# Reading an Interface: A Three-Helix Minibinder on a Vibrio Integrase

A histidine at the start of a helix, with arginines on nearly every side, gives this site its character. It belongs to a site-specific integrase from Vibrio, an enzyme of the family that cuts and rejoins DNA. The binder is a 75-residue minibinder of three helices. All structures and outcomes below are computed estimates, drawn from how favorable each predicted interface looks; none has been measured.

Target: NSLCHYRIMEEGLLQRQQHHASHIPLVDIFHVSINTCMRVSEITKLRWDDFNSSSATLVVRNRKNPRHKFGNNTTIPLDKETKDIISRQPRVNDLIFPVDARSITAAWQRVAKAKGIQDLRYHDLRAEGACRLFEKGLDVVQISKITGHRDINVLNNIYLRLGVEAMHNR

Starting design: GLSIFMRMSRATRRRIMRAIRRMLRILDEEEEELEQEGSEDAEEIIWRIERADDELFAILVFLMFIERRERRQQQ

The histidine is the target's His123. Around it lie Arg39, Arg121 and Arg126, with Lys64 and Arg67 on a nearby loop. Beyond them is a greasier surface formed by Ala127, Ala130, Cys131, Phe134, Ile158 and Leu162. In the starting design, helices 2 and 3 make most of the contacts, and helix 1 touches the edge. Each trial alters the current lead, which at first is the starting design.

## Helices 2 and 3 around the histidine

Trial 1 makes three replacements: Gly1 to Arg, Leu24 to Ile and Phe57 to Asp. Together they are expected to weaken binding, so the current lead stays. Residue 1 touches nothing before or after, and residue 24, on helix 2, rests on the target's His123 either way. On helix 3, Phe57 lies against Arg126, Ala127, Ala130, Thr147 and His149. Asp57 gains a salt bridge with Arg126 and a hydrogen bond to His123 but loses the rest, and the pose shifts. A small charged group probably cannot fill the space of an aromatic ring, though the trial does not isolate it.

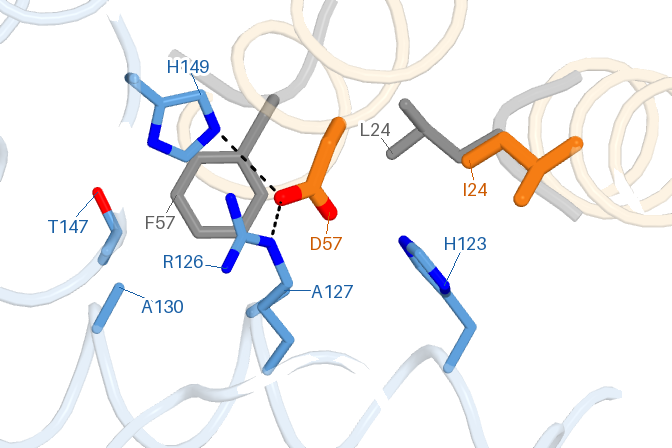
Phe57 to Asp and Leu24 to Ile, with the old side chains in gray, the new ones in orange and the target's residues, including His123, Arg126 and Ala127, in blue. These views use one predicted model apiece and draw its polar contacts as dashes; the text follows the consensus of the predictions, so the two can differ.

Trial 2 combines Arg18 to Trp, Glu44 to Arg and Arg68 to Phe. The model expects binding to fall, by a large margin, and the current lead is kept. Arg18 only grazes the target's Asp119. Glu44 forms a salt bridge with Arg67, and Arg68, near the end of helix 3, pairs with Glu128 and Glu135 while resting on Cys131. The variant's predicted placement is too uncertain to read new contacts from. A likely factor is charge: Arg44 would face an arginine, and Phe68 cannot pair with the two glutamates.

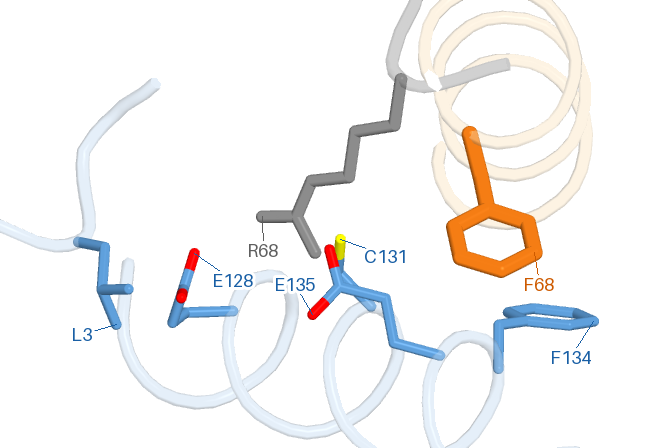
Arg68 to Phe, beside the target's Glu128, Cys131, Phe134 and Glu135.

Trial 3 replaces Arg25 with Glu, Asp28 with Gln and Arg68 with Lys. The outlook for binding is clearly negative, far below the current lead, which remains in place. Arg25 sits on helix 2 close to the target's Arg121, like charge near like, and Glu25 turns that into a salt bridge. Asp28 pairs with Arg39 and hydrogen-bonds to His123, whereas Gln28 only brushes Val40 and His123. Lys68 keeps Glu128 and Cys131 but loses Glu135. The gain at 25 evidently does not rescue the set; the lost negative charge at 28 may be one cost.

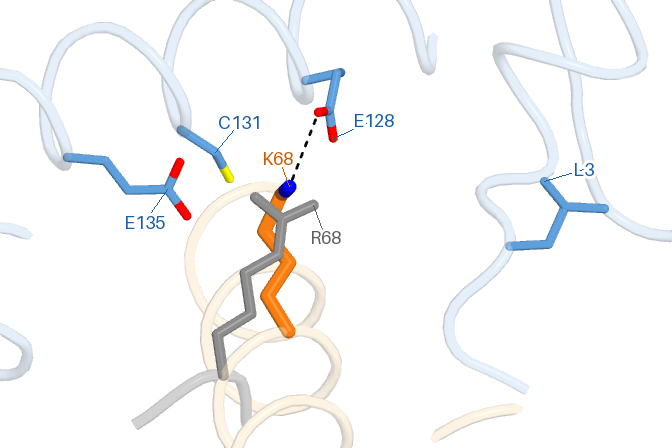
Arg68 to Lys, beside the target's Glu128, Cys131 and Glu135.

## Helix 1 and the outer contacts

Trial 4 brings in Leu2 to Tyr, Leu24 to Gln and Glu50 to Thr. This variant is predicted to bind about as well as the current lead, so nothing is carried forward. Leu2, on helix 1, touches the target's Leu162, and Tyr2 has no lasting contact. Gln24 exchanges His123 for a light touch on Arg121. Thr50 gives up Lys64 and a salt bridge with Arg150, keeping only a slight contact with Pro66. Ala58 newly reaches Val154, but the contacts do not explain why so much loss costs so little.

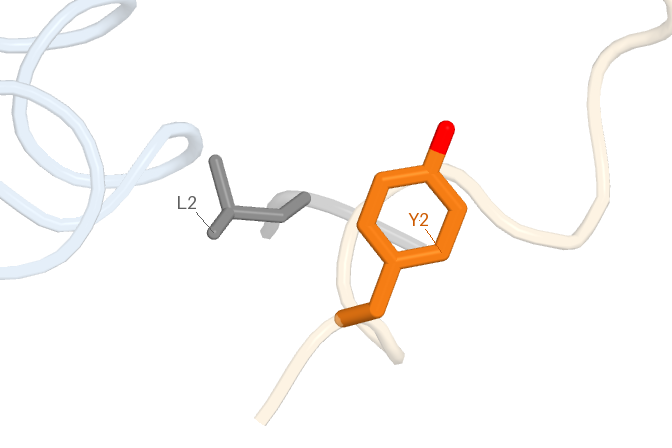
Leu2 to Tyr, with the old binder laid onto the new pose; no target residue is close enough to be drawn.

Trial 5 introduces Arg21 to Ala, Glu43 to Arg and Met64 to Ile. In short, the set pushes predicted binding downward, and the current lead stands. Arg21, on helix 2, lies along the target's Asp124, which Ala21 hardly reaches, although the binder's Arg25 now forms a salt bridge there. Residue 43 touches Pro66 only lightly in both forms. Met64, on helix 3, covers Ala127, Glu128 and Cys131, and Ile64 loses Glu128. Shorter side chains at 21 and 64 may leave the surface less well covered, but the trial cannot separate them.

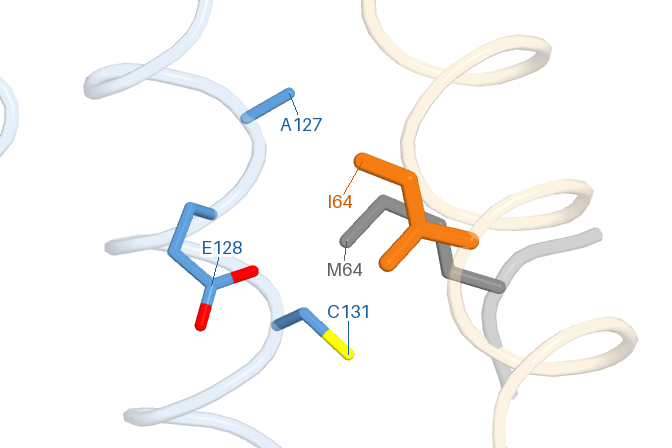
Met64 to Ile, beside the target's Ala127, Glu128 and Cys131.

Trial 6 has a single replacement, Thr12 to Glu. It is expected to leave binding as it is, and the current lead does not change. Residue 12 lies on helix 2 and has no steady contact with the target as threonine or as glutamate. The added negative charge seems to sit too far from the interface to matter.

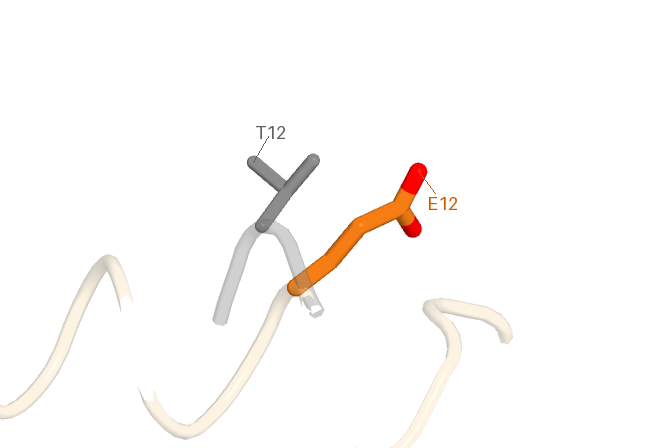
Thr12 to Glu; no target residue is close enough to be drawn.

Trial 7 joins Phe5 to Leu, Arg21 to Glu and Leu24 to Arg. For this set the model expects binding to fall, and the current lead is retained. Phe5, on helix 1, rests on the target's Leu162, while Leu5 meets Glu165 instead. Glu21 loses Asp124, and Arg24 makes only faint contact with His123 and Ala127. The pose shifts: Ala58 gains Val154 and Leu155, but Asp53 loses its salt bridge with Arg39. Repulsion between Glu21 and the target's Asp124 is a plausible contributor.

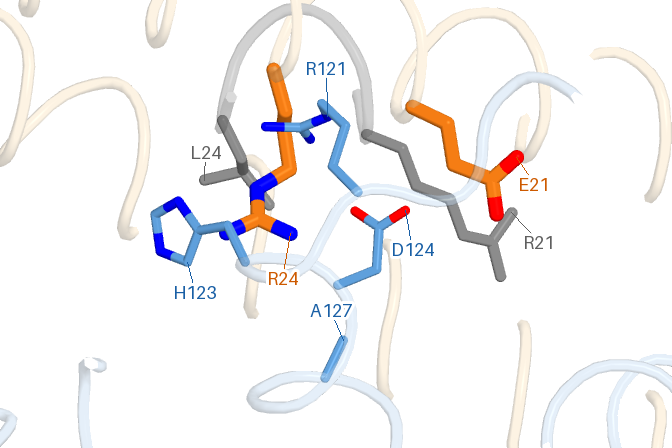
Leu24 to Arg and Arg21 to Glu, near the target's Arg121, His123, Asp124 and Ala127.

Trial 8 tests Glu32 to Ile alone. The binding outlook is likely neutral, and the current lead holds its place. Glu32, toward the end of helix 2, just grazes the target's Ser41, and Ile32 has no steady contact. Elsewhere the binder's Phe65 picks up Leu162. With so little contact at 32 to begin with, a small effect is unsurprising.

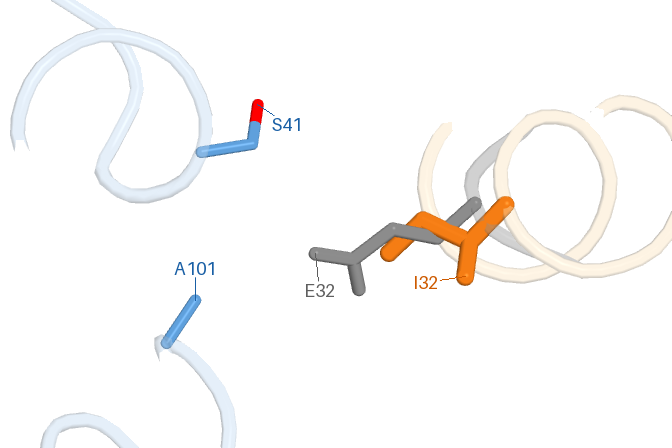
Glu32 to Ile, near the target's Ser41 and Ala101.

Trial 9 sets Leu2 to Met, Arg21 to Glu and Ala58 to Arg. The resulting variant is predicted to be a far weaker binder than the current lead, which stays. Met2 finds Ile158 and Arg161 on the target, and Glu21 barely meets Asp124. Ala58, in the middle of helix 3, nestles against Ile158 and Tyr159, and its backbone hydrogen-bonds to Tyr159. Arg58 gives up all of this for Asp151 and Leu155. New salt bridges from Arg25 to Asp124 and from Glu29 to Arg121 do not make up the difference. The bulk of arginine where alanine fits closely is a probable cause, though not an isolated one.

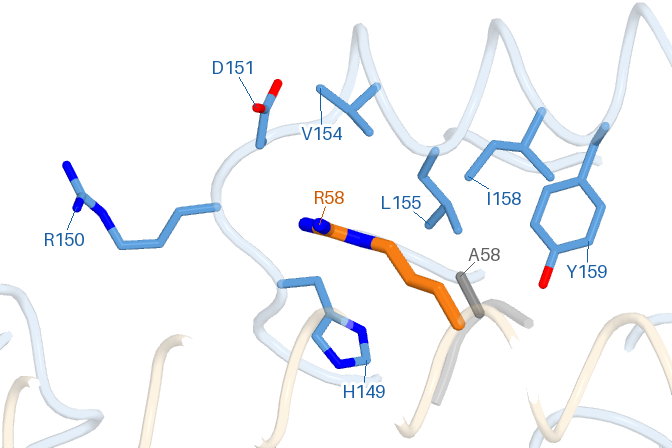
Ala58 to Arg, among target residues that include His149, Asp151, Leu155, Ile158 and Tyr159.

Trial 10 puts together Arg25 to Trp, Glu50 to Phe and Asp54 to Asn. Predicted binding goes sharply downward, and the current lead remains. Before the change, Arg25 lies against the target's Arg121, Glu50 touches Lys64 and pairs with Arg150, and Asp54 rests on His149. The new pose is too poorly defined for its contacts to be trusted. Two of the replacements remove negative charge beside a positive surface, which may hurt, but the three cannot be told apart.

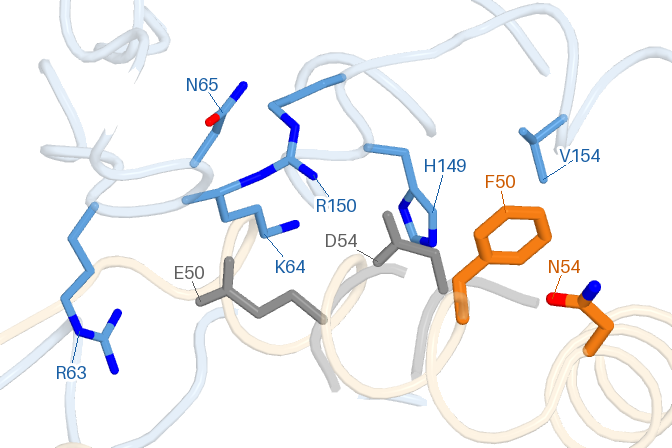
Glu50 to Phe and Asp54 to Asn, with the variant laid onto the earlier design's pose, near the target's Arg63, Lys64, His149 and Arg150.

## The far end of helix 3

Trial 11 makes one replacement, Phe65 to Leu. It is expected to improve binding by a large margin, and the variant becomes the current lead. Phe65 lies against the target's Phe134 and Met167. Leu65 leaves Met167, keeps Phe134 and adds Cys131, Glu135 and Leu162. Nearby, Asp54 and Ala58 both reach Val154 and Phe57 reaches Leu155, while Phe57 loses Thr147 and Val61 loses Ala130. The smaller, still greasy side chain probably settles more closely among these neighbors.

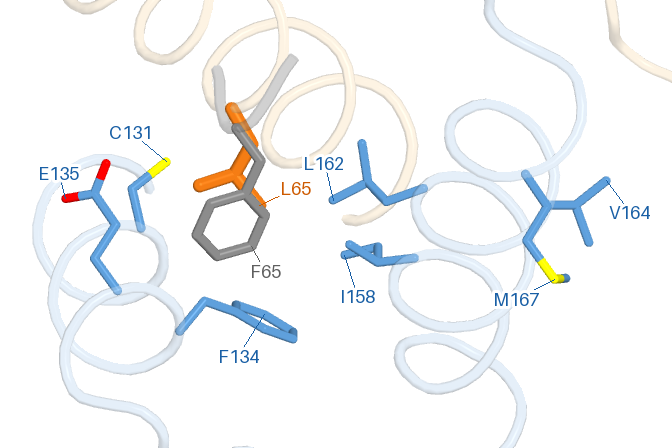
Phe65 to Leu, among target residues that include Cys131, Phe134, Glu135, Leu162 and Met167.

Trial 12 turns to Arg68 to Glu, on its own. The model expects binding to fall, so the current lead, with Leu65, is kept. Arg68 forms salt bridges with the target's Glu128 and Glu135 and lies along Cys131, despite having Arg132 close by. Glu68 loses both salt bridges and sits near Glu135, negative beside negative. That reversal of charge is the likeliest reason, since no other replacement is involved.

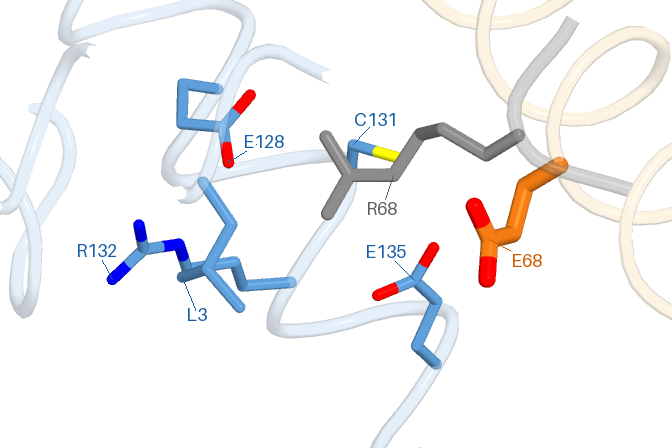
Arg68 to Glu, beside the target's Glu128, Cys131, Arg132 and Glu135.

## Helix 2 against the arginine loop

Trial 13 combines Ala19 to Thr, Arg25 to Trp and Asp28 to Glu. The binding outlook is likely positive, plainly better than the current lead, and all three replacements are carried forward. Residue 19 touches nothing in either form. Arg25 rests on the target's His123 with Arg121 uncomfortably near; Trp25 instead covers Asp119, Arg121 and Asp124 and hydrogen-bonds to Asp124. Glu28 stays on His123 but exchanges salt bridges with Arg39 and Lys64 for one with Arg126. As the pose shifts, Arg21 and Arg22 both pair with Asp119. Removing a positive charge from beside Arg121 probably helps, although the credit belongs to the set.

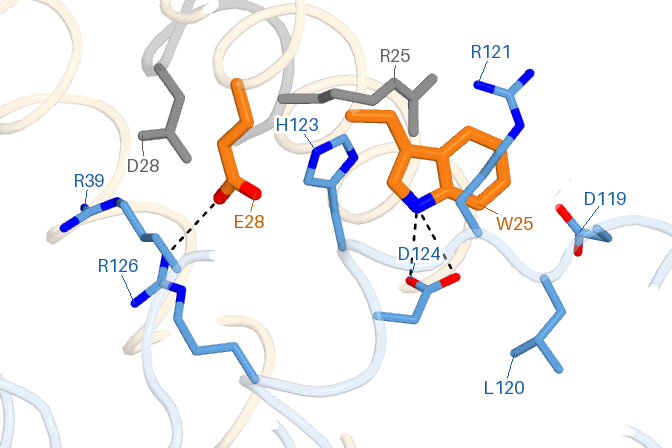
Arg25 to Trp and Asp28 to Glu, among target residues that include Asp119, Arg121, His123, Asp124 and Arg126.

Trial 14 changes Leu24 to Tyr. The variant is predicted to be no different from the current lead in binding, and the lead is unchanged. Leu24 now has no steady contact, while Tyr24 hydrogen-bonds to the target's Arg126. At the same time Glu28 moves its salt bridge from Arg126 to Arg39, Glu31 trades Arg63 for Lys64, and Glu35 loses Lys45. The new polar contact seems to be offset by this reshuffling.

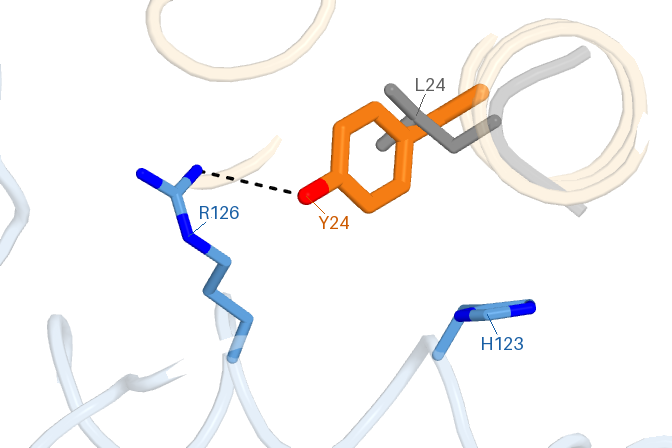
Leu24 to Tyr, near the target's His123 and Arg126.

## Helix 3 along the lysine and arginine loop

Trial 15 applies Glu44 to Arg, Ile46 to Leu and Val61 to Ala. Taken together, they are expected to weaken binding, and the current lead stays. Glu44 touches the target's Pro66 and pairs with Arg67; Arg44 does neither. Leu46 loses Arg63. Val61 fills a space between Ala127, Ala130 and Phe134, where Ala61 has only slight contact with Ala130 and Cys131. Lost charge pairing at 44 and lost greasy bulk at 61 are both reasonable suspects.

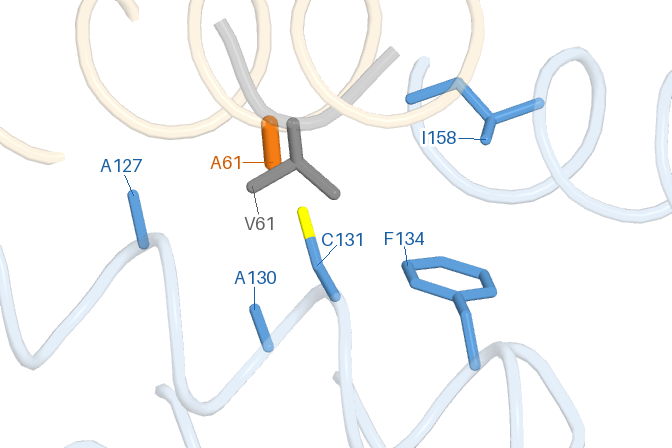
Val61 to Ala, among the target's Ala127, Ala130, Cys131, Phe134 and Ile158.

Trial 16 brings Ser3 to Asp, Glu32 to Ile and Trp47 to Pro. For this set the model expects binding to hold, and the current lead is not replaced. Ser3 only grazes the target's Arg161, and Asp3 misses it. Ile32 loses the hydrogen bond that Glu32 makes to His123, and Pro47 loses Arg63, Asn65 and Pro66. Trp25 and Glu28 both gain contact with His123, yet several salt bridges vanish. The contacts alone do not explain the even result.

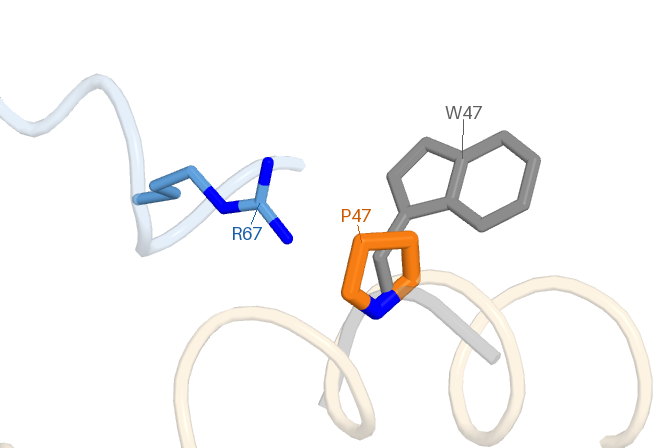
Trp47 to Pro, with the old binder laid onto the new pose, near the target's Arg67.

Trial 17 replaces Arg51 with Glu. Predicted binding moves essentially nowhere, and the current lead continues. Arg51 lies near the target's Arg150, an unfavorable pairing of like charges, but Glu51 makes no steady contact in its place. Val61 gains Ile158, while Glu28 loses Arg126, Glu31 loses Arg63 and Glu32 loses His123. Relief at 51 may be balanced by those losses.

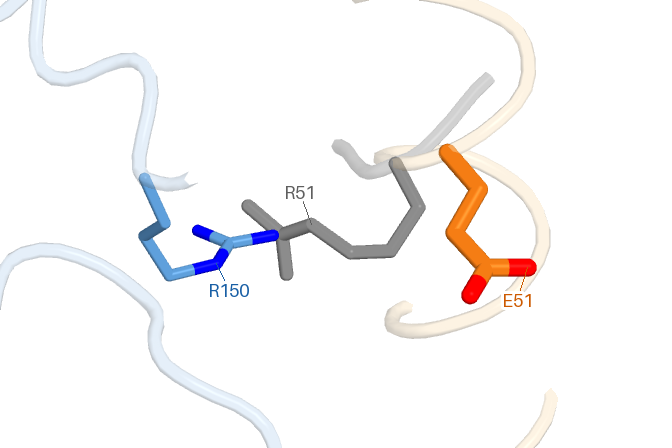
Arg51 to Glu, near the target's Arg150.

Trial 18 shortens Glu29 to Asp. The binding outlook is likely neutral, and the current lead is kept. Glu29, on helix 2, has no steady contact, whereas Asp29 forms a salt bridge with the target's Arg121. Trp47 also gains Asn65 and Arg67. Against this, Glu31, Glu35 and Glu43 all lose salt bridges with Arg63, which may cancel the gain.

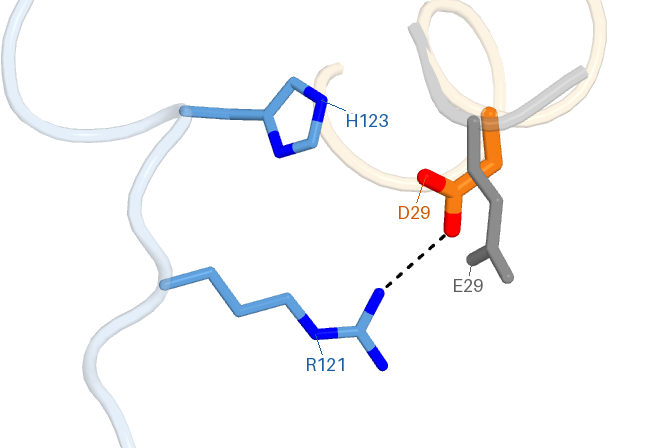
Glu29 to Asp, near the target's Arg121 and His123.

## The finished interface

The best design overall is the lead from trial 13, carrying Thr19, Trp25, Glu28 and Leu65. It is predicted to bind far better than the starting design, through a confidently modelled interface.

Final design: GLSIFMRMSRATRRRIMRTIRRMLWILEEEEEELEQEGSEDAEEIIWRIERADDELFAILVFLMLIERRERRQQQ

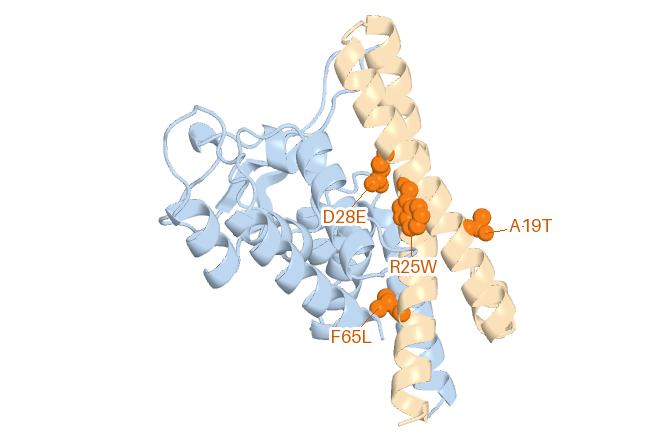
The whole final complex, with the target in pale blue, the binder in pale orange and the side chains that differ from the start as orange spheres.

## What this target wants from a binder

The predictions favor a greasy, well-fitted stretch on helix 3. Leucine at 65 has the clearest support, because it was tried alone and the predicted gain was large. Around it, the evidence comes from mixed sets and is weaker: it leans toward an aromatic ring at 57, a small residue at 58, valine at 61 and methionine at 64.

Next to that stretch, position 68 favors arginine, which can pair with the target's Glu128 and Glu135. Glutamate alone is predicted to be worse there; lysine and phenylalanine appear only in sets that fell.

Against the target's arginines and lysines, the predictions favor acidic side chains, notably at 28 and 44. Arginine at 44 appears in two sets, both predicted to be weaker. Position 25 seems to suit tryptophan, but only within the set of trial 13, since the same residue also appears in the failed set of trial 10. Arginine at 21 looks useful beside Asp119 and Asp124, and each set that removed it was predicted to be worse.

Other positions look forgiving. Single replacements at 12, 24, 29, 32 and 51 leave predicted binding about level, and changes at 2, 47 and 50 can be absorbed in at least some sets.

What the predictions advise against is positive charge facing the arginine loop, negative charge facing Glu135, and bulk or charge forced into the greasy stretch. They also caution against counting contacts: a new salt bridge often arrives as others leave, with no predicted gain.